Scientist: This site on a NUDIX hydrolase-like protein from Pseudomonadota mixes charged side chains, exposed backbone and hydrophobic patches. A nanobody has to cover the greasy parts while satisfying the polar groups it takes away from water.

The target is: MNIWRPRQNIEVKALGLVWRDGLLLASEICRDDGTVDGVRPLGGRVEFGETWCDALVREFREELGVVVEVVGTPMVLENIYMHQGMVGHEVAFVCDVTFPADAYVSEGPIEYFEDNGDKCLARWYDVAQLDCGALELYPTGLKTQLRERSQST

The starting nanobody is: EVQLVESGGRLVRTGGSLRLSCAASGLDLKNVYFSWFRQAPGKEREVVADILWNIDLTWHADFVKGRFTISRDNAKNTVYLQMNSLKPEDTAVYYCARSNGLGPDNPDHWGQGTQVTVSS

The predicted pose of the binder on its target:
């Protein structure tokens, strides 16, 4: 039996870009003191045996109770980051999704809960105002990728 | 030592306008929520509007939408509530509050309140 070596824990994430009137749906990421550090598109971890696309549909169903349509091809971001003194490492598939026509039609904040019972707050953000020294858009580099995508025609 | 000081509450006639101010001092205002609440006699306190300071992201309750506007002046560390088309039902003590993430949930600081009275 060959010696088994544990692999480094690199996570695969699937994140959905939901747009409304040019605004992006994103959830708050808070600092240890509870102030808002930044925001991130909704989604989550791709599970073993699951495609990123299936994970994205599953995450929106679990968190918001909606069945989304995944549109187009994903951006892929490698993200090695620091959060609360700990290094994280992920590969994120980031793709446009659309809500059913009758889902979340109001413009107000969306409150939802993660499996651990933590309350989450999603709102509609103007991406132009993010990564300008106030609120960050996570994962790091996403705003640049969105700009490059819109300019690559 | 965070202090929130409301001002501008007074008697106005139905259909009138009024601007409330909330001067904030004592802390970094970056990436926190400020909110206006109101409490009419015999009623529970209710949120009117909020703002996430640094990005000027606002929300307004449906019962004031189109009539009231929350705003801020970064240079003066002041939050405003512009109130237009006032109705007798808007009569209440108006409070400024500060909270961390998750919007107006769990305010950690309150002002003393300012009375708004709308006469018929």
């Amino acid at each position: 039996m060959n010696i088994w070596r544990p692999r480094q824990n690199i996570e695969v994430k699937a994140l959905g870009l939901v747009w409304r009137d040019g605004l992006l749906l994103a959830s708050e990421i808070c600092r240890d003191d509870g102030t808002v550090d930044g925001v991130r598109p909704l989604g989550g971890r791709v599970e073993f045996g699951e495609t990123w696309c299936d994970a994205l549909v599953r995450e929106f169903r679990e968190e918001l109770g909606v069945v989304v349509e995944v549109v187009g091809t994903p951006m892929v971001l490698e993200n090695i980051y620091m959060h609360q003194g700990m290094v994280g490492h992920e590969v994120a598939f980031v793709c446009d999704v659309t809500f059913p026509a009758d889902a979340y039609v109001s413009e107000g904040p969306i409150e939802y809960f993660e499996d651990n019972g933590d309350k989450c707050l999603a709102r509609w953000y103007d991406v132009a105002q993010l990564d300008c020294g106030a609120l960050e858009l996570y994962p790091t580099g996403l705003k640049t990728q969105l700009r490059e995508r819109s300019q690559s025609t | 030592e965070v202090q929130l000081v409301e001002s501008g509450g007074r008697l106005v006639r139905t259909g009138g306008s009024l601007r409330l101010s909330c001067a904030a001092s004592g802390l970094d205002l970056k990436n926190v929520y400020f909110s206006w609440f109101r409490q009419a006699p015999g009623k529970e306190r209710e949120v009117v509007a909020d703002i996430l300071w640094n990005i000027d992201l606002t929300w307004h309750a449906d019962f004031v939408k189109g009539r009231f506007t929350i705003s801020r002046d970064n240079a003066k560390n002041t939050v405003y509530l512009q109130m237009n088309s006032l109705k007798p039902e808007d009569t209440a003590v108006y409070y400024c509050a500060r909270s961390n993430g998750l919007g107006p949930d769990n305010p950690d600081h309150w002002g003393q309140g300012t009375q708004v009275t709308v006469s018929s």

Colleague: Structures and binding changes alike come from computed predictions of each variant's interface, not from measurement. Numbering is sequential along each chain.

Scientist: The first step is G103Y. In the binder's CDR3, G103 only grazes target E28 and L121. Would the variant outcompete the starting design?

Colleague: No, plausibly it would lose badly. It has no reliable predicted pose, perhaps because the ring lacks room. The start remains our template, the best design so far.

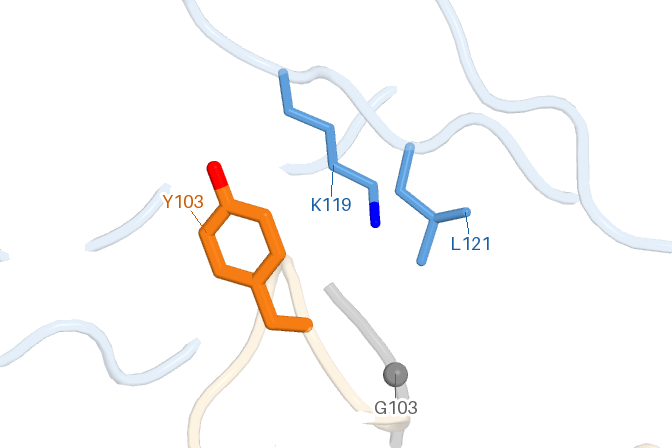
G103Y laid onto the earlier pose near target K119 and L121, with the old side chain gray, the new one orange and target residues blue. Here and below, any dashes link polar atoms that lie close in one sampled model; a bond that most other predictions lack is treated as absent in the text.

Scientist: N100L replaces a CDR3 asparagine that hydrogen-bonds to target D33's backbone and rests against G34 and T35. I only have budget for improved binding. Does it qualify?

Colleague: It qualifies; predicted binding goes up, and N100L joins the template. Leucine keeps only the G34 contact, so nonpolar cover of this loop may be worth more than the hydrogen bond.

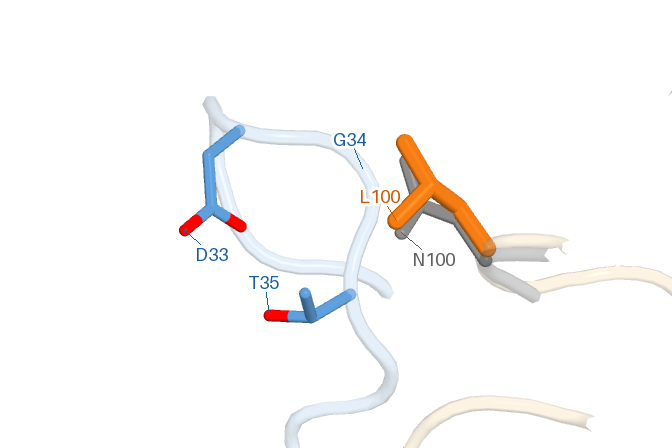
N100L beside target D33, G34 and T35.

Scientist: L100S+G103V changes that leucine on target G34 and the glycine near target E28 and L121. Weaker or stronger?

Colleague: Much weaker, most likely, with no dependable pose. Lost packing or crowding by valine could each be responsible.

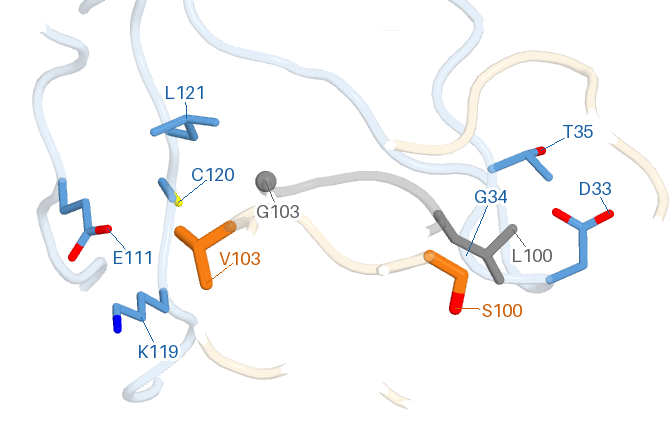
L100S+G103V near target D33, G34, T35, K119 and L121.

Scientist: In CDR1, N31 pairs backbones with target V36, hydrogen-bonds to the V36 and A134 backbones, and touches L135. In CDR3, L102 bonds through its backbone to target E28 and K119 and touches C120. Would N31L+L102Y outcompete the template?

Colleague: No, it is predicted to lose heavily. Both keep their backbone bonds, and tyrosine reaches target C30, but leucine cannot make asparagine's side-chain bonds. Binder V32 and N54 also lose contacts. The missing bonds may matter, though neither mutation is isolated.

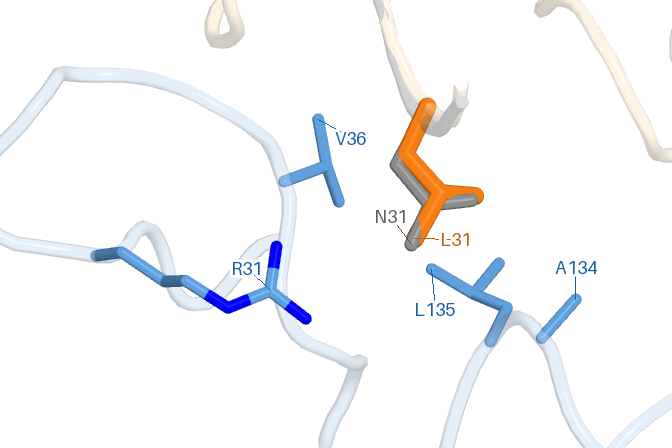
N31L beside target R31, V36, A134 and L135.

Scientist: Y33I+L100F replaces the CDR1 tyrosine that hydrogen-bonds to and lies against target E28 and R123, plus the leucine on target G34. Does it earn a place in my budget?

Colleague: It doesn't; predicted binding falls steeply, and no pose is convincing. Isoleucine cannot reproduce tyrosine's hydrogen bonds, a possible cause, but phenylalanine may contribute.

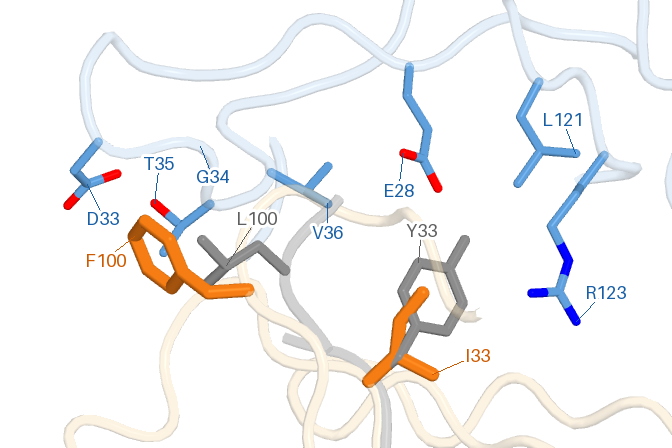
Y33I+L100F laid onto the earlier pose near target E28, G34, T35 and R123.

Scientist: N54S+G103S changes a CDR2 asparagine resting on target A134 and the glycine skimming target E28 and L121. Weaker or stronger?

Colleague: Stronger, the prediction says, so both enter the template. S54 just brushes target A134 and L135, and S103 brushes K119. Nearby, binder I55 gains a backbone hydrogen bond to target Q129, and binder P104 settles against target L121. The benefit may come through these neighbors, with neither serine separately credited.

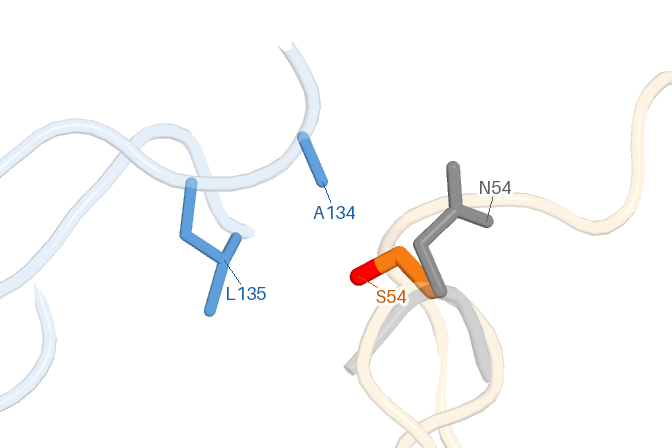
N54S beside target A134 and L135.

Scientist: In CDR2, L52 lightly contacts target V36, Y125 and L135, while binder L100 still covers target G34. Would L52F+L100S outcompete the template?

Colleague: No, plausibly it would lose by far, with no reliable modelled pose. Both variants carrying L100S fare badly, which casts suspicion on it without isolating it.

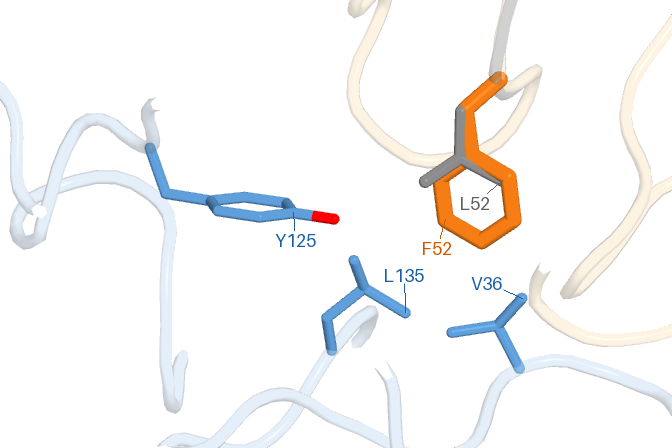
L52F laid onto the earlier pose near target V36, Y125 and L135.

Scientist: L100H changes only that leucine on target G34. Does it qualify as an improvement?

Colleague: It doesn't; computed binding drops sharply. Histidine touches target G34 and T35, but binder I55 loses its bond to target Q129. Leucine beats both histidine and asparagine, suggesting a preference for an aliphatic side chain.

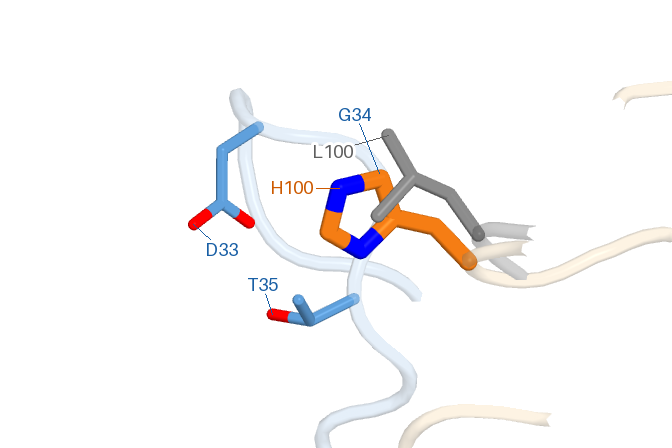
L100H beside target D33, G34 and T35.

Scientist: D56G removes a CDR2 aspartate with no lasting target contact. Weaker or stronger?

Colleague: Probably neither; the predictions are roughly equal, and the template keeps D56. Glycine makes no steady contact either, and binder V32 slips off target T35 at no apparent cost.

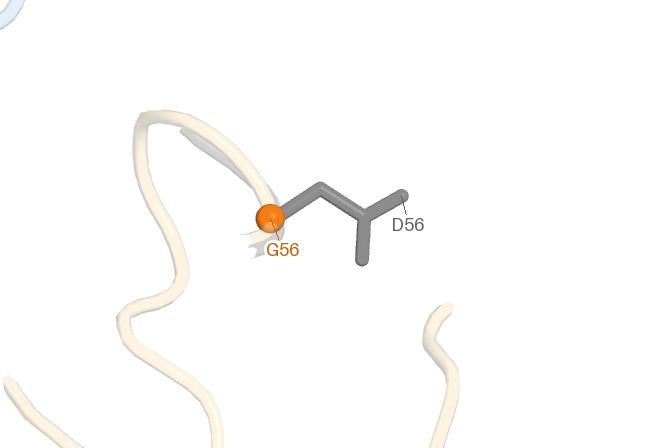
D56G, with no target residue close enough to draw.

Scientist: Y33R replaces the tyrosine bonded to target E28 and R123. Would it outcompete the template?

Colleague: No, it is expected to lose badly, and its placement is uncertain. Arginine might suit E28, but it would bring positive charge near R123 and remove the ring that lies against both.

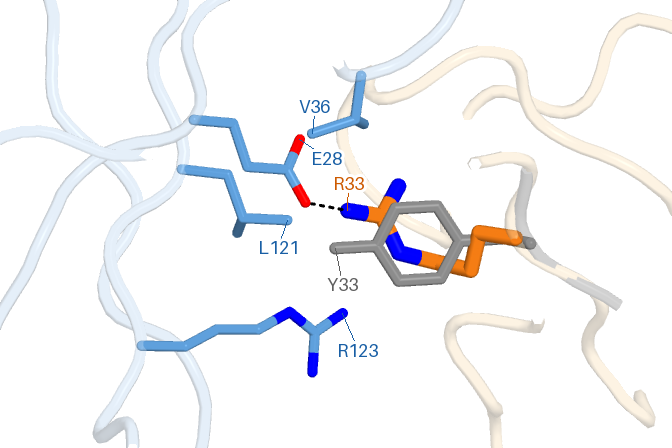
Y33R near target E28, V36, L121 and R123.

Scientist: In CDR1, K30 has no steady contact. Binder L102 now lies against target C30 and C120, its backbone bonded to E28 and K119. Does K30S+L102A make the budget?

Colleague: It doesn't; predicted binding goes down. S30 stays unengaged, while A102 keeps the backbone bonds but loses the packing, the likelier cause.

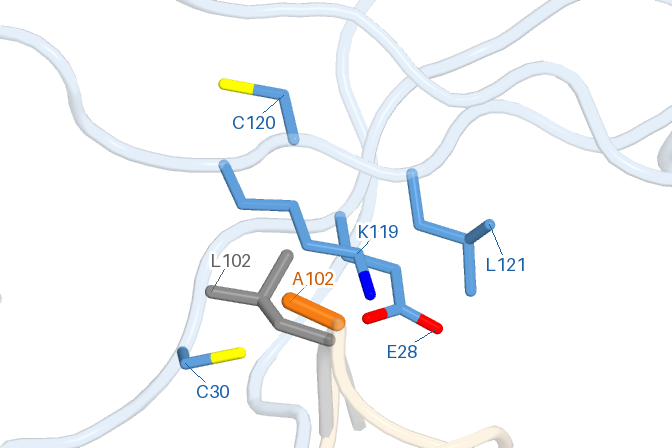
L102A beside target E28, C30, K119, C120 and L121.

Scientist: L52W enlarges the leucine that grazes target V36, Y125 and L135. Weaker or stronger?

Colleague: Far weaker, most likely, with no trustworthy predicted pose. A light contact apparently need not mean room for tryptophan.

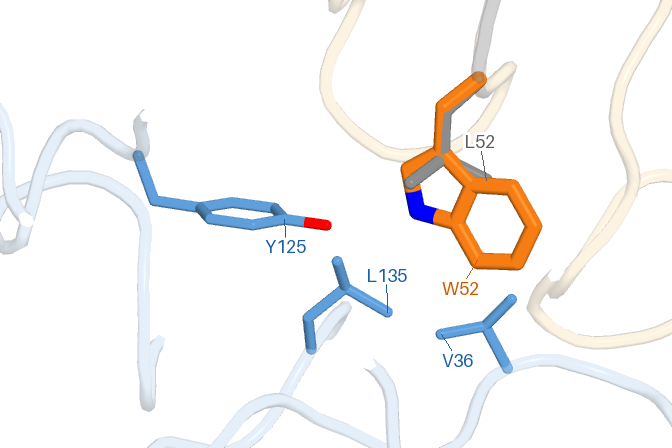
L52W laid onto the earlier pose near target V36, Y125 and L135.

Scientist: F34M changes a CDR1 phenylalanine with no consistent target contact. Would it outcompete the template?

Colleague: Yes, it is predicted to, and F34M is carried forward. Methionine makes no steady contact either, so the contacts don't explain the gain.

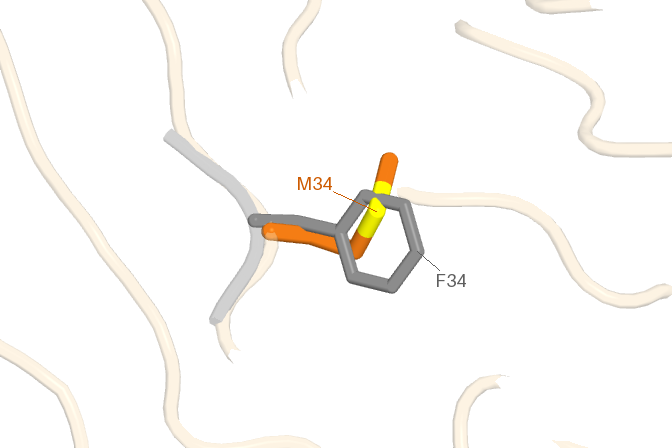
F34M, with no target residue close enough to draw.

Scientist: N31V replaces the asparagine bonded to the backbones of target V36 and A134. Does it qualify for the budget?

Colleague: It doesn't; modelled binding falls a long way. Valine keeps the backbone pairing with V36 and touches target T35, which binder V32 leaves. Binder K30 and L52 gain contacts with target A134 and L135, respectively, but these seem a poor substitute for the amide's hydrogen bonds.

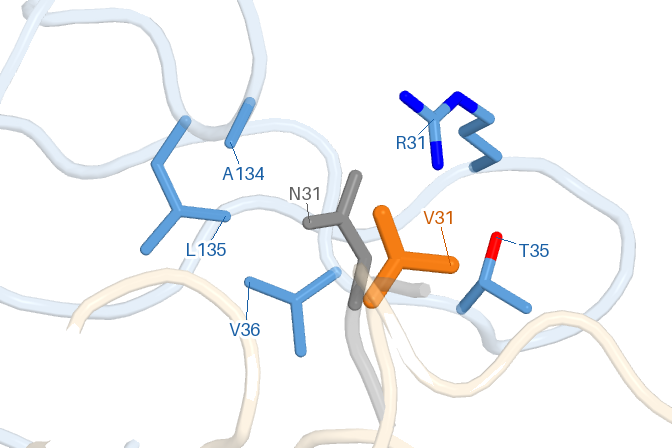
N31V beside target T35, V36, A134 and L135.

Scientist: Take K30S alone, where the lysine now skims target T35 and G133. Weaker or stronger?

Colleague: Probably neither; they are predicted to be about equal, so K30 stays. Serine still skims T35, and binder N31 loses its bond to target A134, suggesting that bond alone is dispensable. This also points to L102A as the cause of the earlier paired loss.

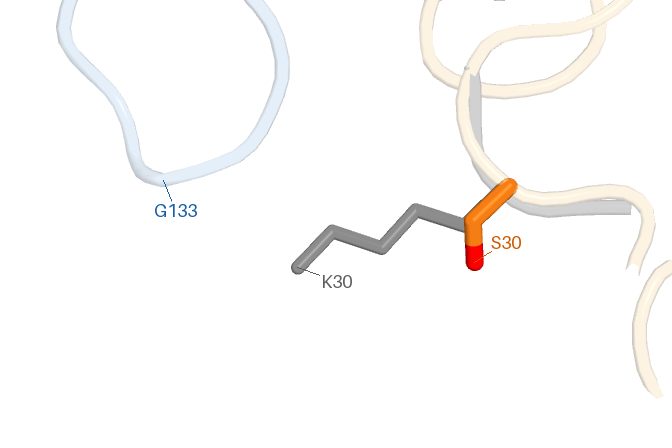
K30S near target G133.

Scientist: N31G+L52F changes the asparagine bonded to target V36 and A134 and the leucine near target V36, Y125 and L135. Would it outcompete the template?

Colleague: No, it is expected to lose. Glycine keeps only the backbone pairing with V36, while phenylalanine lies against V36 and L135. The ring can apparently fit, and the missing amide may explain the loss, though the effects aren't separated.

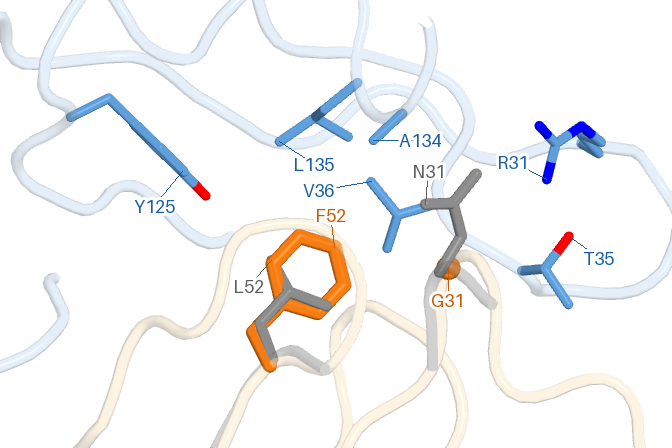
N31G+L52F near target V36, Y125, A134 and L135.

Scientist: Which design is best overall?

Colleague: The template carrying F34M+N54S+N100L+G103S. It is predicted to bind far better than the start, with a confidently modelled interface.

Its sequence is: EVQLVESGGRLVRTGGSLRLSCAASGLDLKNVYMSWFRQAPGKEREVVADILWSIDLTWHADFVKGRFTISRDNAKNTVYLQMNSLKPEDTAVYYCARSLGLSPDNPDHWGQGTQVTVSS

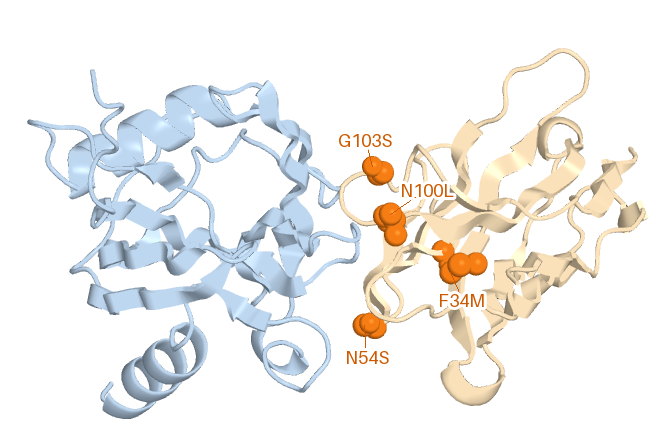
The final complex, with the target pale blue, the binder pale orange and side chains that differ from the start as orange spheres.

Scientist: What does this target want from a binder?

Colleague: The predictions favor asparagine at binder position 31 to hydrogen-bond with target backbone, and tyrosine at 33 to engage both target E28 and R123. They favor leucine at 100 over target G34, and probably at 102 against target C30, C120 and L121. Methionine at 34 and the serine pair at 54 and 103 appear to help indirectly.

The modelled interface also includes salt bridges from binder D50 to target R123 and binder D105 to target K119, backbone pairing between binder G101 and target G34, and hydrophobic contacts from binder I55, L57 and W59, though no step varies these.

The predictions argue against tryptophan at 52, tyrosine at 103, arginine at 33, histidine at 100, and trading the amide at 31 for a nonpolar side chain.